The target is a hydrolase from Pseudomonadota: MNTTRPKTIFVDVDDTLVRSVGQTRIPMAAVIAHIRRLHDAGHLLYLWSSGGADYARASAEELGIAHCFQAFLPKPQAYIDDQAVADWRFCRHILPANSGEIE

The starting nanobody, numbered sequentially along its chain, is: QVQLVESGGGLVQAGGSLRLSCAASGSIFRILSMGWYRQAPGKQRELVAAIFGGGTKLYGDFVKGRFTISRGNAKNTVYLQMNSLSVEDTAVYYCAAYVVLGTSRSERYWGQGTQVTVSS

Backbone model:
């Protein structure tokens, strides 16, 4: 396993680390375990949510992974950049089911 | 609005067992999860065990099968059975609950903590 260059990775809360099915909150154990592995591999992790920074922090604490994250952020409603995210050459969108593709 | 009351901590010899209890009370519409977290002096708070509304359980890696979280009959109560305790388990153990307060707003509440001290 090669660990030569840390990546900066933003992680979502809802439908990524937890799901809601009816009134039940379900932890996504495989993703949570992988977040720990990414942290241990030296990657820089940030947790963000449309529910806001406090919700992101509380969720990470609930799941026992708050120490894995550099910061907790709201998801942006706008971003000011000369390039759209879709045009960012070195940024990957990884679905939670495929989280193992990044190591 | 929500109060968590912990009990069951104390002094125990290495290799021994303790059972912690936590009861949530107050204006609670629904509990999303409840759990136990611990903090030793100079260390960060860490997950010991959590149980979610559907019964799913999470454990900290250091637990290694020694501890079991369970829910009481009154669903607003959780227990932590701690077996095979060692000096490294010495810490303040906090109960926490993630609850919905009637307007779909979710908030996390903490208990005052109970000391567990394991002597060798």
């Amino acid at each position: 396993m090669n660990t030569t260059r840390p990546k900066t990775i933003f992680v979502d809360v809802d439908d990524t680390l937890v799901r809601s099915v009816g009134q039940t909150r379900i932890p996504m154990a495989a993703v949570i375990a992988h977040i720990r592995r990414l942290h241990d591999a030296g990657h820089l992790l940030y947790l963000w949510s449309s529910g806001g920074a406090d919700y992101a922090r509380a969720s990470a604490e609930e799941l026992g992974i708050a120490h894995c994250f550099q910061a907790f952020l709201p998801k942006p409603q706008a971003y000011i950049d000369d390039q759209a995210v879709a045009d960012w050459r070195f940024c990957r969108h990884i679905l939670p089911a495929n989280s193992g593709e990044i190591e | 609005q929500v109060q968590l009351v912990e009990s069951g901590g104390g002094l125990v010899q290495a290799g021994g067992s303790l059972r912690l209890s936590c009861a949530a009370s107050g204006s609670i519409f629904r509990i999303l999860s409840m759990g136990w977290y611990r903090q030793a002096p100079g260390k960060q708070r860490e997950l010991v065990a959590a149980i979610f509304g559907g019964g799913t359980k999470l454990y900290g890696d250091f637990v290694k099968g020694r501890f079991t979280i369970s829910r009481g009959n009154a669903k607003n109560t959780v227990y932590l059975q701690m077996n095979s305790l060692s000096v490294e388990d010495t810490a303040v153990y906090y109960c926490a609950a993630y609850v919905v307060l009637g307007t779909s707003r979710s908030e996390r509440y903490w208990g005052q903590g109970t000391q567990v001290t394991v002597s060798s």

All structures and binding effects here are model predictions, and experiments might show something different.

The first variant, F52P + G53N + L58Y, alters CDR2, where F52 lies against target R25, P27, E62 and L63, G53 grazes target T24, and L58 meets target L63. The result is a large predicted loss. The nanobody cannot be placed reliably, plausibly because proline removes a broad aromatic contact, although the other replacements may contribute.

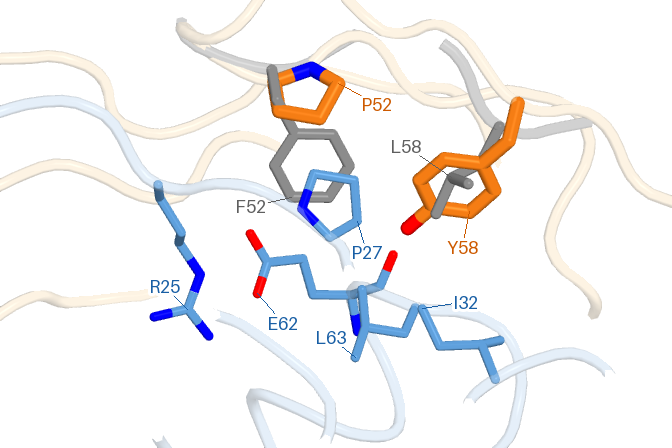
L58Y and F52P overlaid on the template's pose near target R25, P27, E62 and L63, with old side chains gray, new ones orange and target residues blue. Throughout, dashed lines are the polar contacts of just the one model drawn; the discussion ignores those that don't recur across predictions.

V100I enlarges a CDR3 residue that has no steady target contact. Predicted binding is essentially unchanged, and the starting design remains the template. Isoleucine also finds no lasting partner, although binder Y37 now touches target E61.

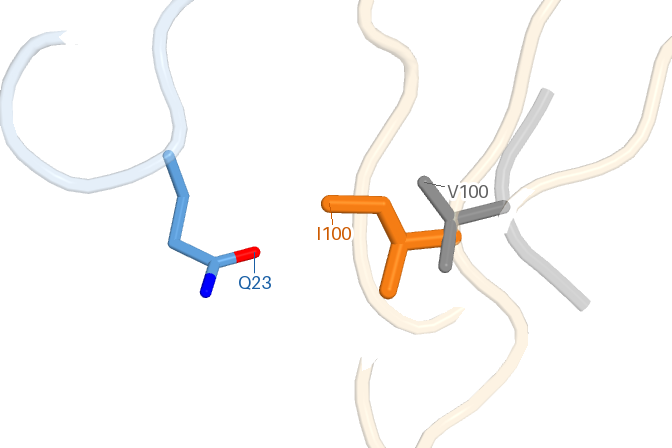
V100I beside target Q23.

F29I replaces a CDR1 phenylalanine that likewise lacks a steady contact. The variant is superior by the score and becomes the template. I29 does not engage the target either, but binder R108 gains a salt bridge to target E62, suggesting an indirect effect on how the loops sit.

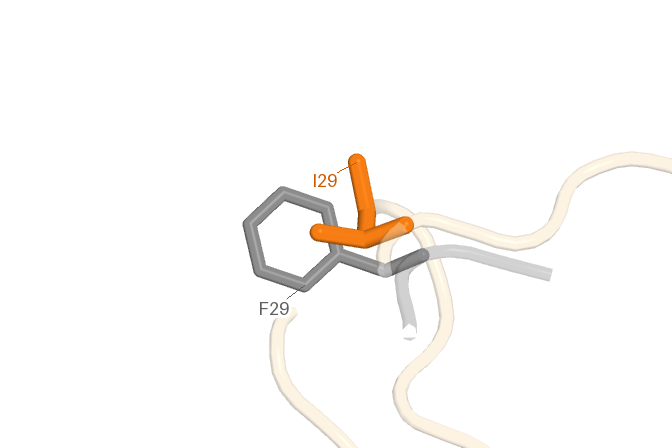
F29I, with no target residue close enough to draw.

T56M + V100I combines the CDR3 isoleucine with a replacement in CDR2, where T56 rests on target P27. The pair is expected to hurt. Methionine keeps the P27 contact and I100 makes none, while the bridge from binder R108 to target E62 disappears, which may account for the decline.

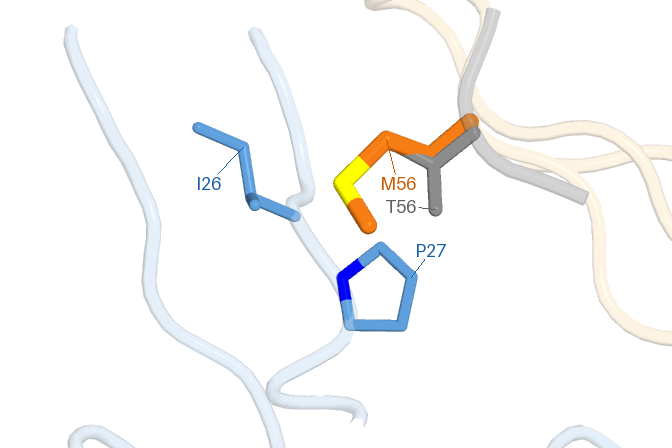
T56M beside target I26 and P27.

In S33A + T56A + L58H, the original serine hydrogen-bonds to target E62, the threonine touches P27, and the leucine covers P27 and L63. The modelled interaction gets much weaker. No dependable arrangement emerges, perhaps because the variant both removes a bonding hydroxyl and covers a nonpolar patch less well.

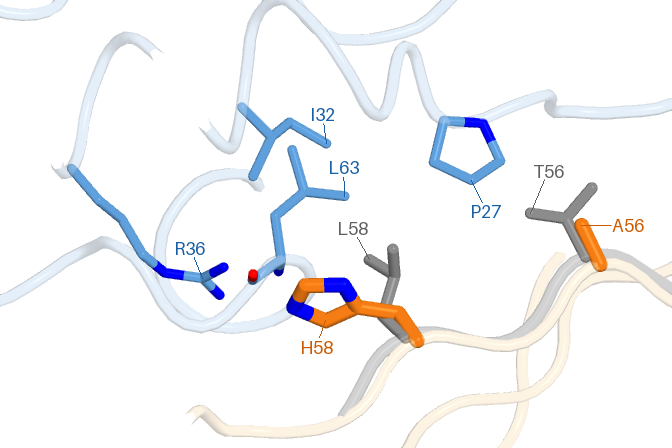
L58H and T56A overlaid on the template's pose near target P27, I32, R36 and L63.

V100L + E107R changes two CDR3 residues, neither in steady contact with the target. This is a far poorer predicted binder, with no well-defined placement. The contacts do not explain why, though reversing a charge could disturb the loop.

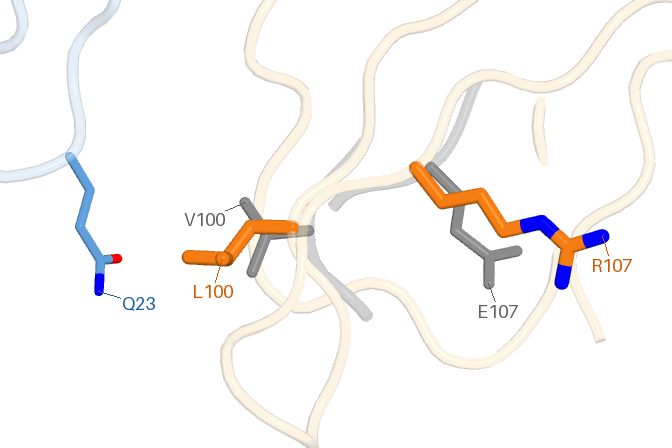
V100L and E107R with target Q23.

R108Y replaces the CDR3 arginine that hydrogen-bonds to the backbone of target A58 and forms a salt bridge with E62. It is expected to hurt greatly, and the complex becomes uncertain. Tyrosine lacks the positive charge that probably suits this acidic stretch of helix.

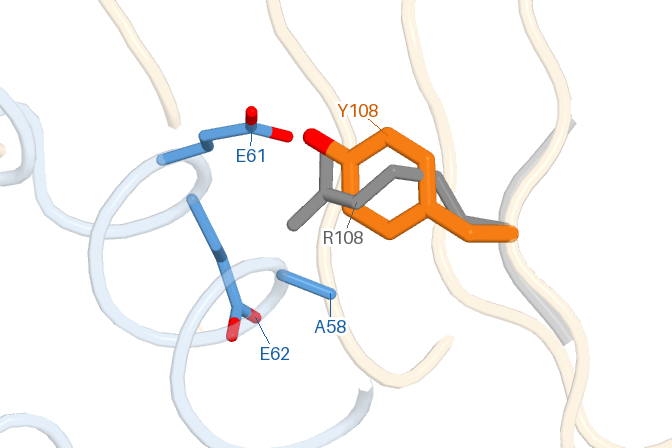
R108Y overlaid on the template's pose near target A58, E61 and E62.

V100I is next made alone on the template carrying I29, where the valine still has no steady partner. The variant is far inferior by the score and cannot be positioned with confidence. Contacts offer no explanation, but the contrast with its earlier neutrality suggests that the surrounding sequence matters.

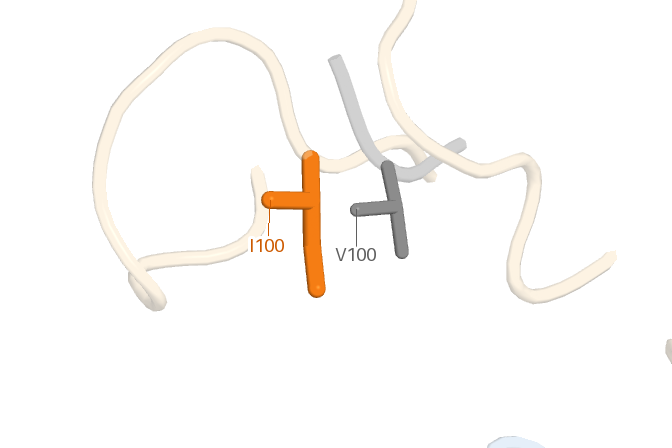
V100I, with no target residue near enough to show.

R30G + Y98R + V100I joins the same replacement to two others. Binder R30 touches target Q23 and hydrogen-bonds to its backbone, while binder Y98 lies against target R25. The combination gives a predicted gain, and all three replacements enter the template. R98 forms a salt bridge with target E62 and contacts Y55 and R25, despite the latter's like charge. G30 has no steady contact, I100 now reaches target Q23, and binder R108 loses both its hydrogen bond and its salt bridge. R98 may take over the pairing with E62, and glycine may leave room for I100, but the contributions cannot be separated.

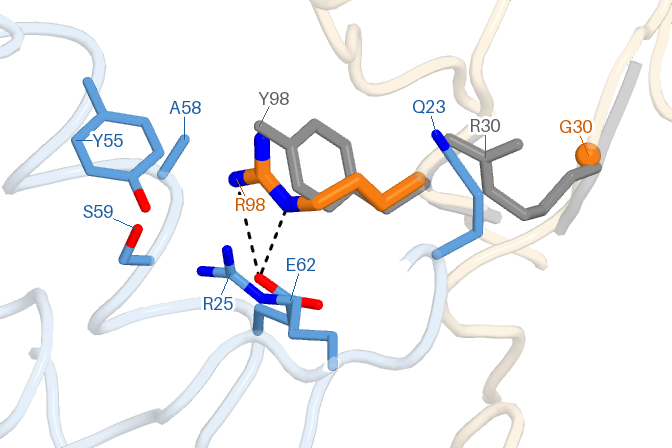
Y98R and R30G with target Q23, R25, Y55 and E62.

G55D + T56M changes a CDR2 glycine without steady contacts and the threonine beside target P27. The modelled interaction gets stronger, and both replacements are carried forward. D55 finds no lasting partner and M56 retains P27, but binder G53 gains a backbone-to-backbone hydrogen bond with target R25, and binder L32 reaches target T24. CDR2 may therefore fit more closely along the target strand. Since T56M earlier belonged to an unfavorable pair, methionine cannot be assumed to help alone.

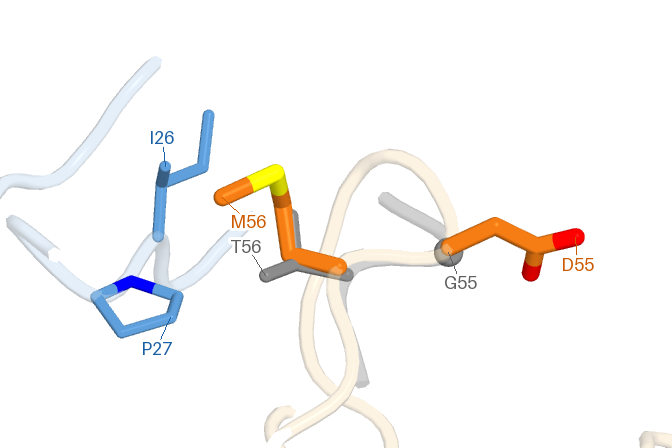
T56M and G55D beside target I26 and P27.

S33K + L58F + Y59W replaces the serine bonded to target E62, the leucine over P27 and L63, and a tyrosine that only brushes R36. A large predicted loss follows, leaving no reliable binding geometry. Although lysine complements glutamate in charge, it may be too long for the serine's place, and the larger rings may add crowding.

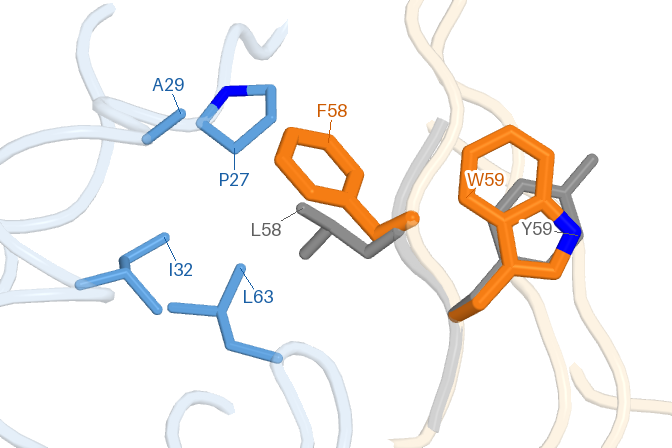
L58F and Y59W overlaid on the template's pose near target P27, A29, I32 and L63.

F52Q + M56W + R98N alters the phenylalanine spanning target R25, P27, E62 and L63, the methionine on P27, and the arginine paired with E62. The variant is a much poorer predicted binder. Its placement is unresolved, as might be expected when a central ring and a salt bridge are removed together.

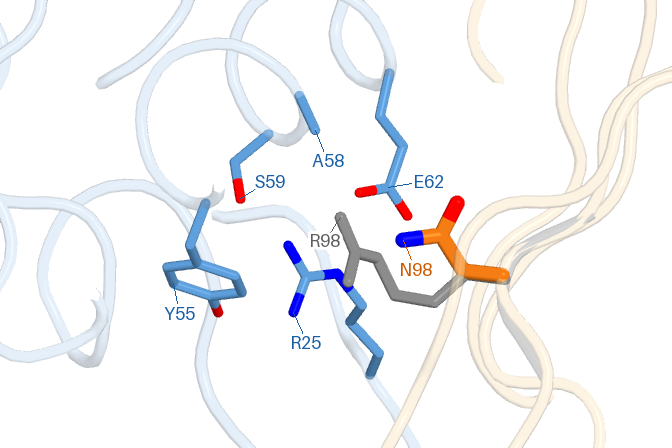
R98N overlaid on the template's pose near target R25, Y55 and E62.

L32Y + I100Y puts tyrosines where leucine meets target T24 and R25 and isoleucine meets Q23. The pair is far inferior by the score and yields no convincing complex. The rings may be too bulky for this edge of the site.

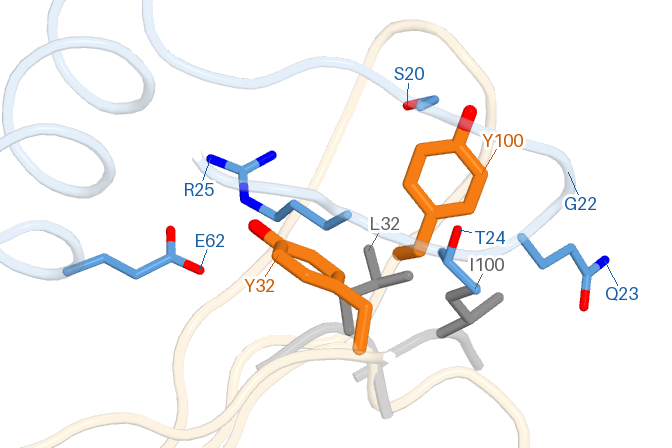
L32Y and I100Y overlaid on the template's pose near target Q23, T24 and R25.

I29T + R108D changes a CDR1 isoleucine that now skims target Q23 and the CDR3 arginine that still rests against target E62. The pair is expected to hurt greatly, and the nanobody finds no clear position. Aspartate would bring a negative charge close to E62, so repulsion is a likely cause, though the polar threonine could also unsettle CDR1.

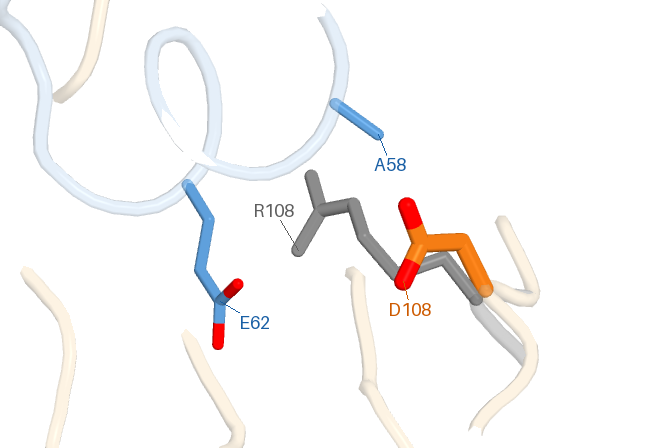
R108D overlaid on the template's pose near target A58 and E62.

L32Y alone changes the leucine against target T24 and R25 while keeping binder I100. The modelled interaction again gets much weaker, with no settled orientation. This replacement is thus sufficient for a large predicted loss, probably because tyrosine fits poorly where leucine lies along the strand.

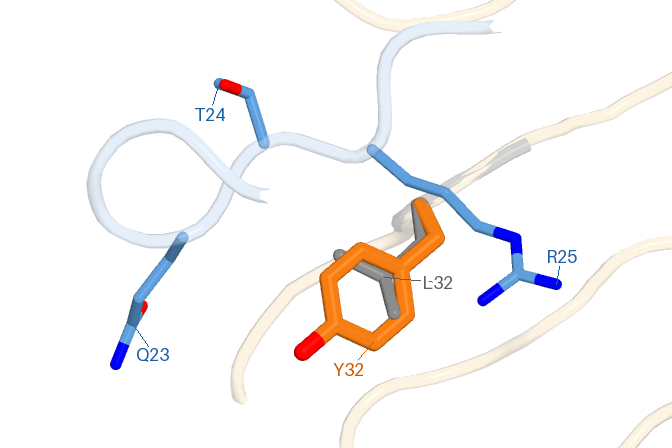
L32Y overlaid on the template's pose near target Q23, T24 and R25.

F52L + M56Y + Y59W returns to CDR2, where the phenylalanine covers target R25, P27, E62 and L63, the methionine meets P27, and the tyrosine lies just within reach of R36. The outcome is a large predicted loss, and the template stays as it was. No trustworthy arrangement is found. Leucine may cover too little of the surface that phenylalanine spans, while the bulkier side chains at 56 and 59 may be hard to accommodate.

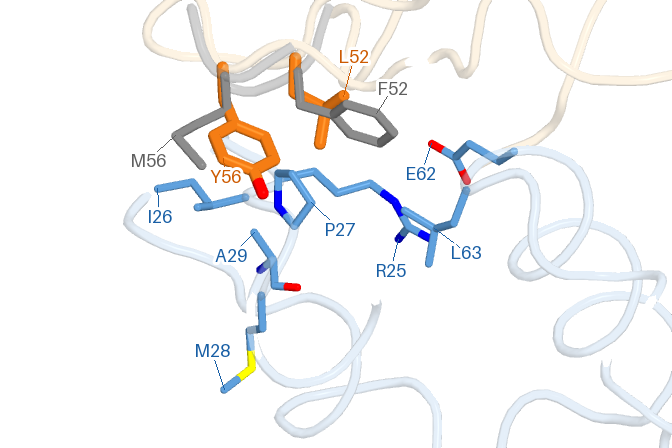
F52L and M56Y overlaid on the template's pose near target R25, P27, E62 and L63.

The best design overall carries F29I + R30G + G55D + T56M + Y98R + V100I. It is a far better predicted binder than the starting nanobody, and its interface is modelled with confidence. Its sequence is: QVQLVESGGGLVQAGGSLRLSCAASGSIIGILSMGWYRQAPGKQRELVAAIFGGDMKLYGDFVKGRFTISRGNAKNTVYLQMNSLSVEDTAVYYCAARVILGTSRSERYWGQGTQVTVSS

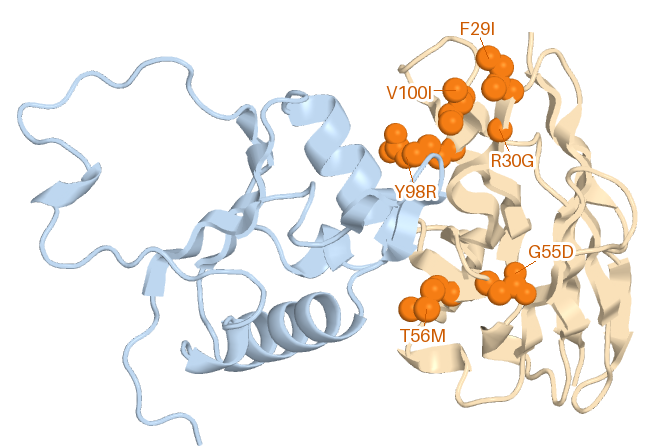
The whole final complex, with the target in pale blue, the binder in pale orange and the side chains that differ from the start as orange spheres.

The predictions favor a binder that surrounds target E62 with polar and positive partners. Binder S33 supplies a small hydroxyl, framework Y37 hydrogen-bonds to the glutamate's backbone, R98 forms the salt bridge, and R108 lies alongside. Next to this, target P27 and L63 are best matched by nonpolar side chains, with an aromatic ring at binder position 52 flanked by M56 and L58, while framework L47 rests on target G64. Along the target segment from Q23 to R25, the favored arrangement has aliphatic residues at binder positions 32 and 100 and a backbone hydrogen bond from G53. Binder I29, G30 and D55 accompany this interface without steady contacts, so any benefit from them is probably indirect.

The clearest replacements to avoid are tyrosine at binder position 32 or 108, each a large predicted loss alone. Replacing F52 or S33, placing rings at 58, and introducing an acid at 108 are also disfavored, though only on the evidence of combined replacements. V100I is neutral on one template, very unfavorable on another and part of a predicted gain alongside R30G + Y98R, so the predictions support it only in that company.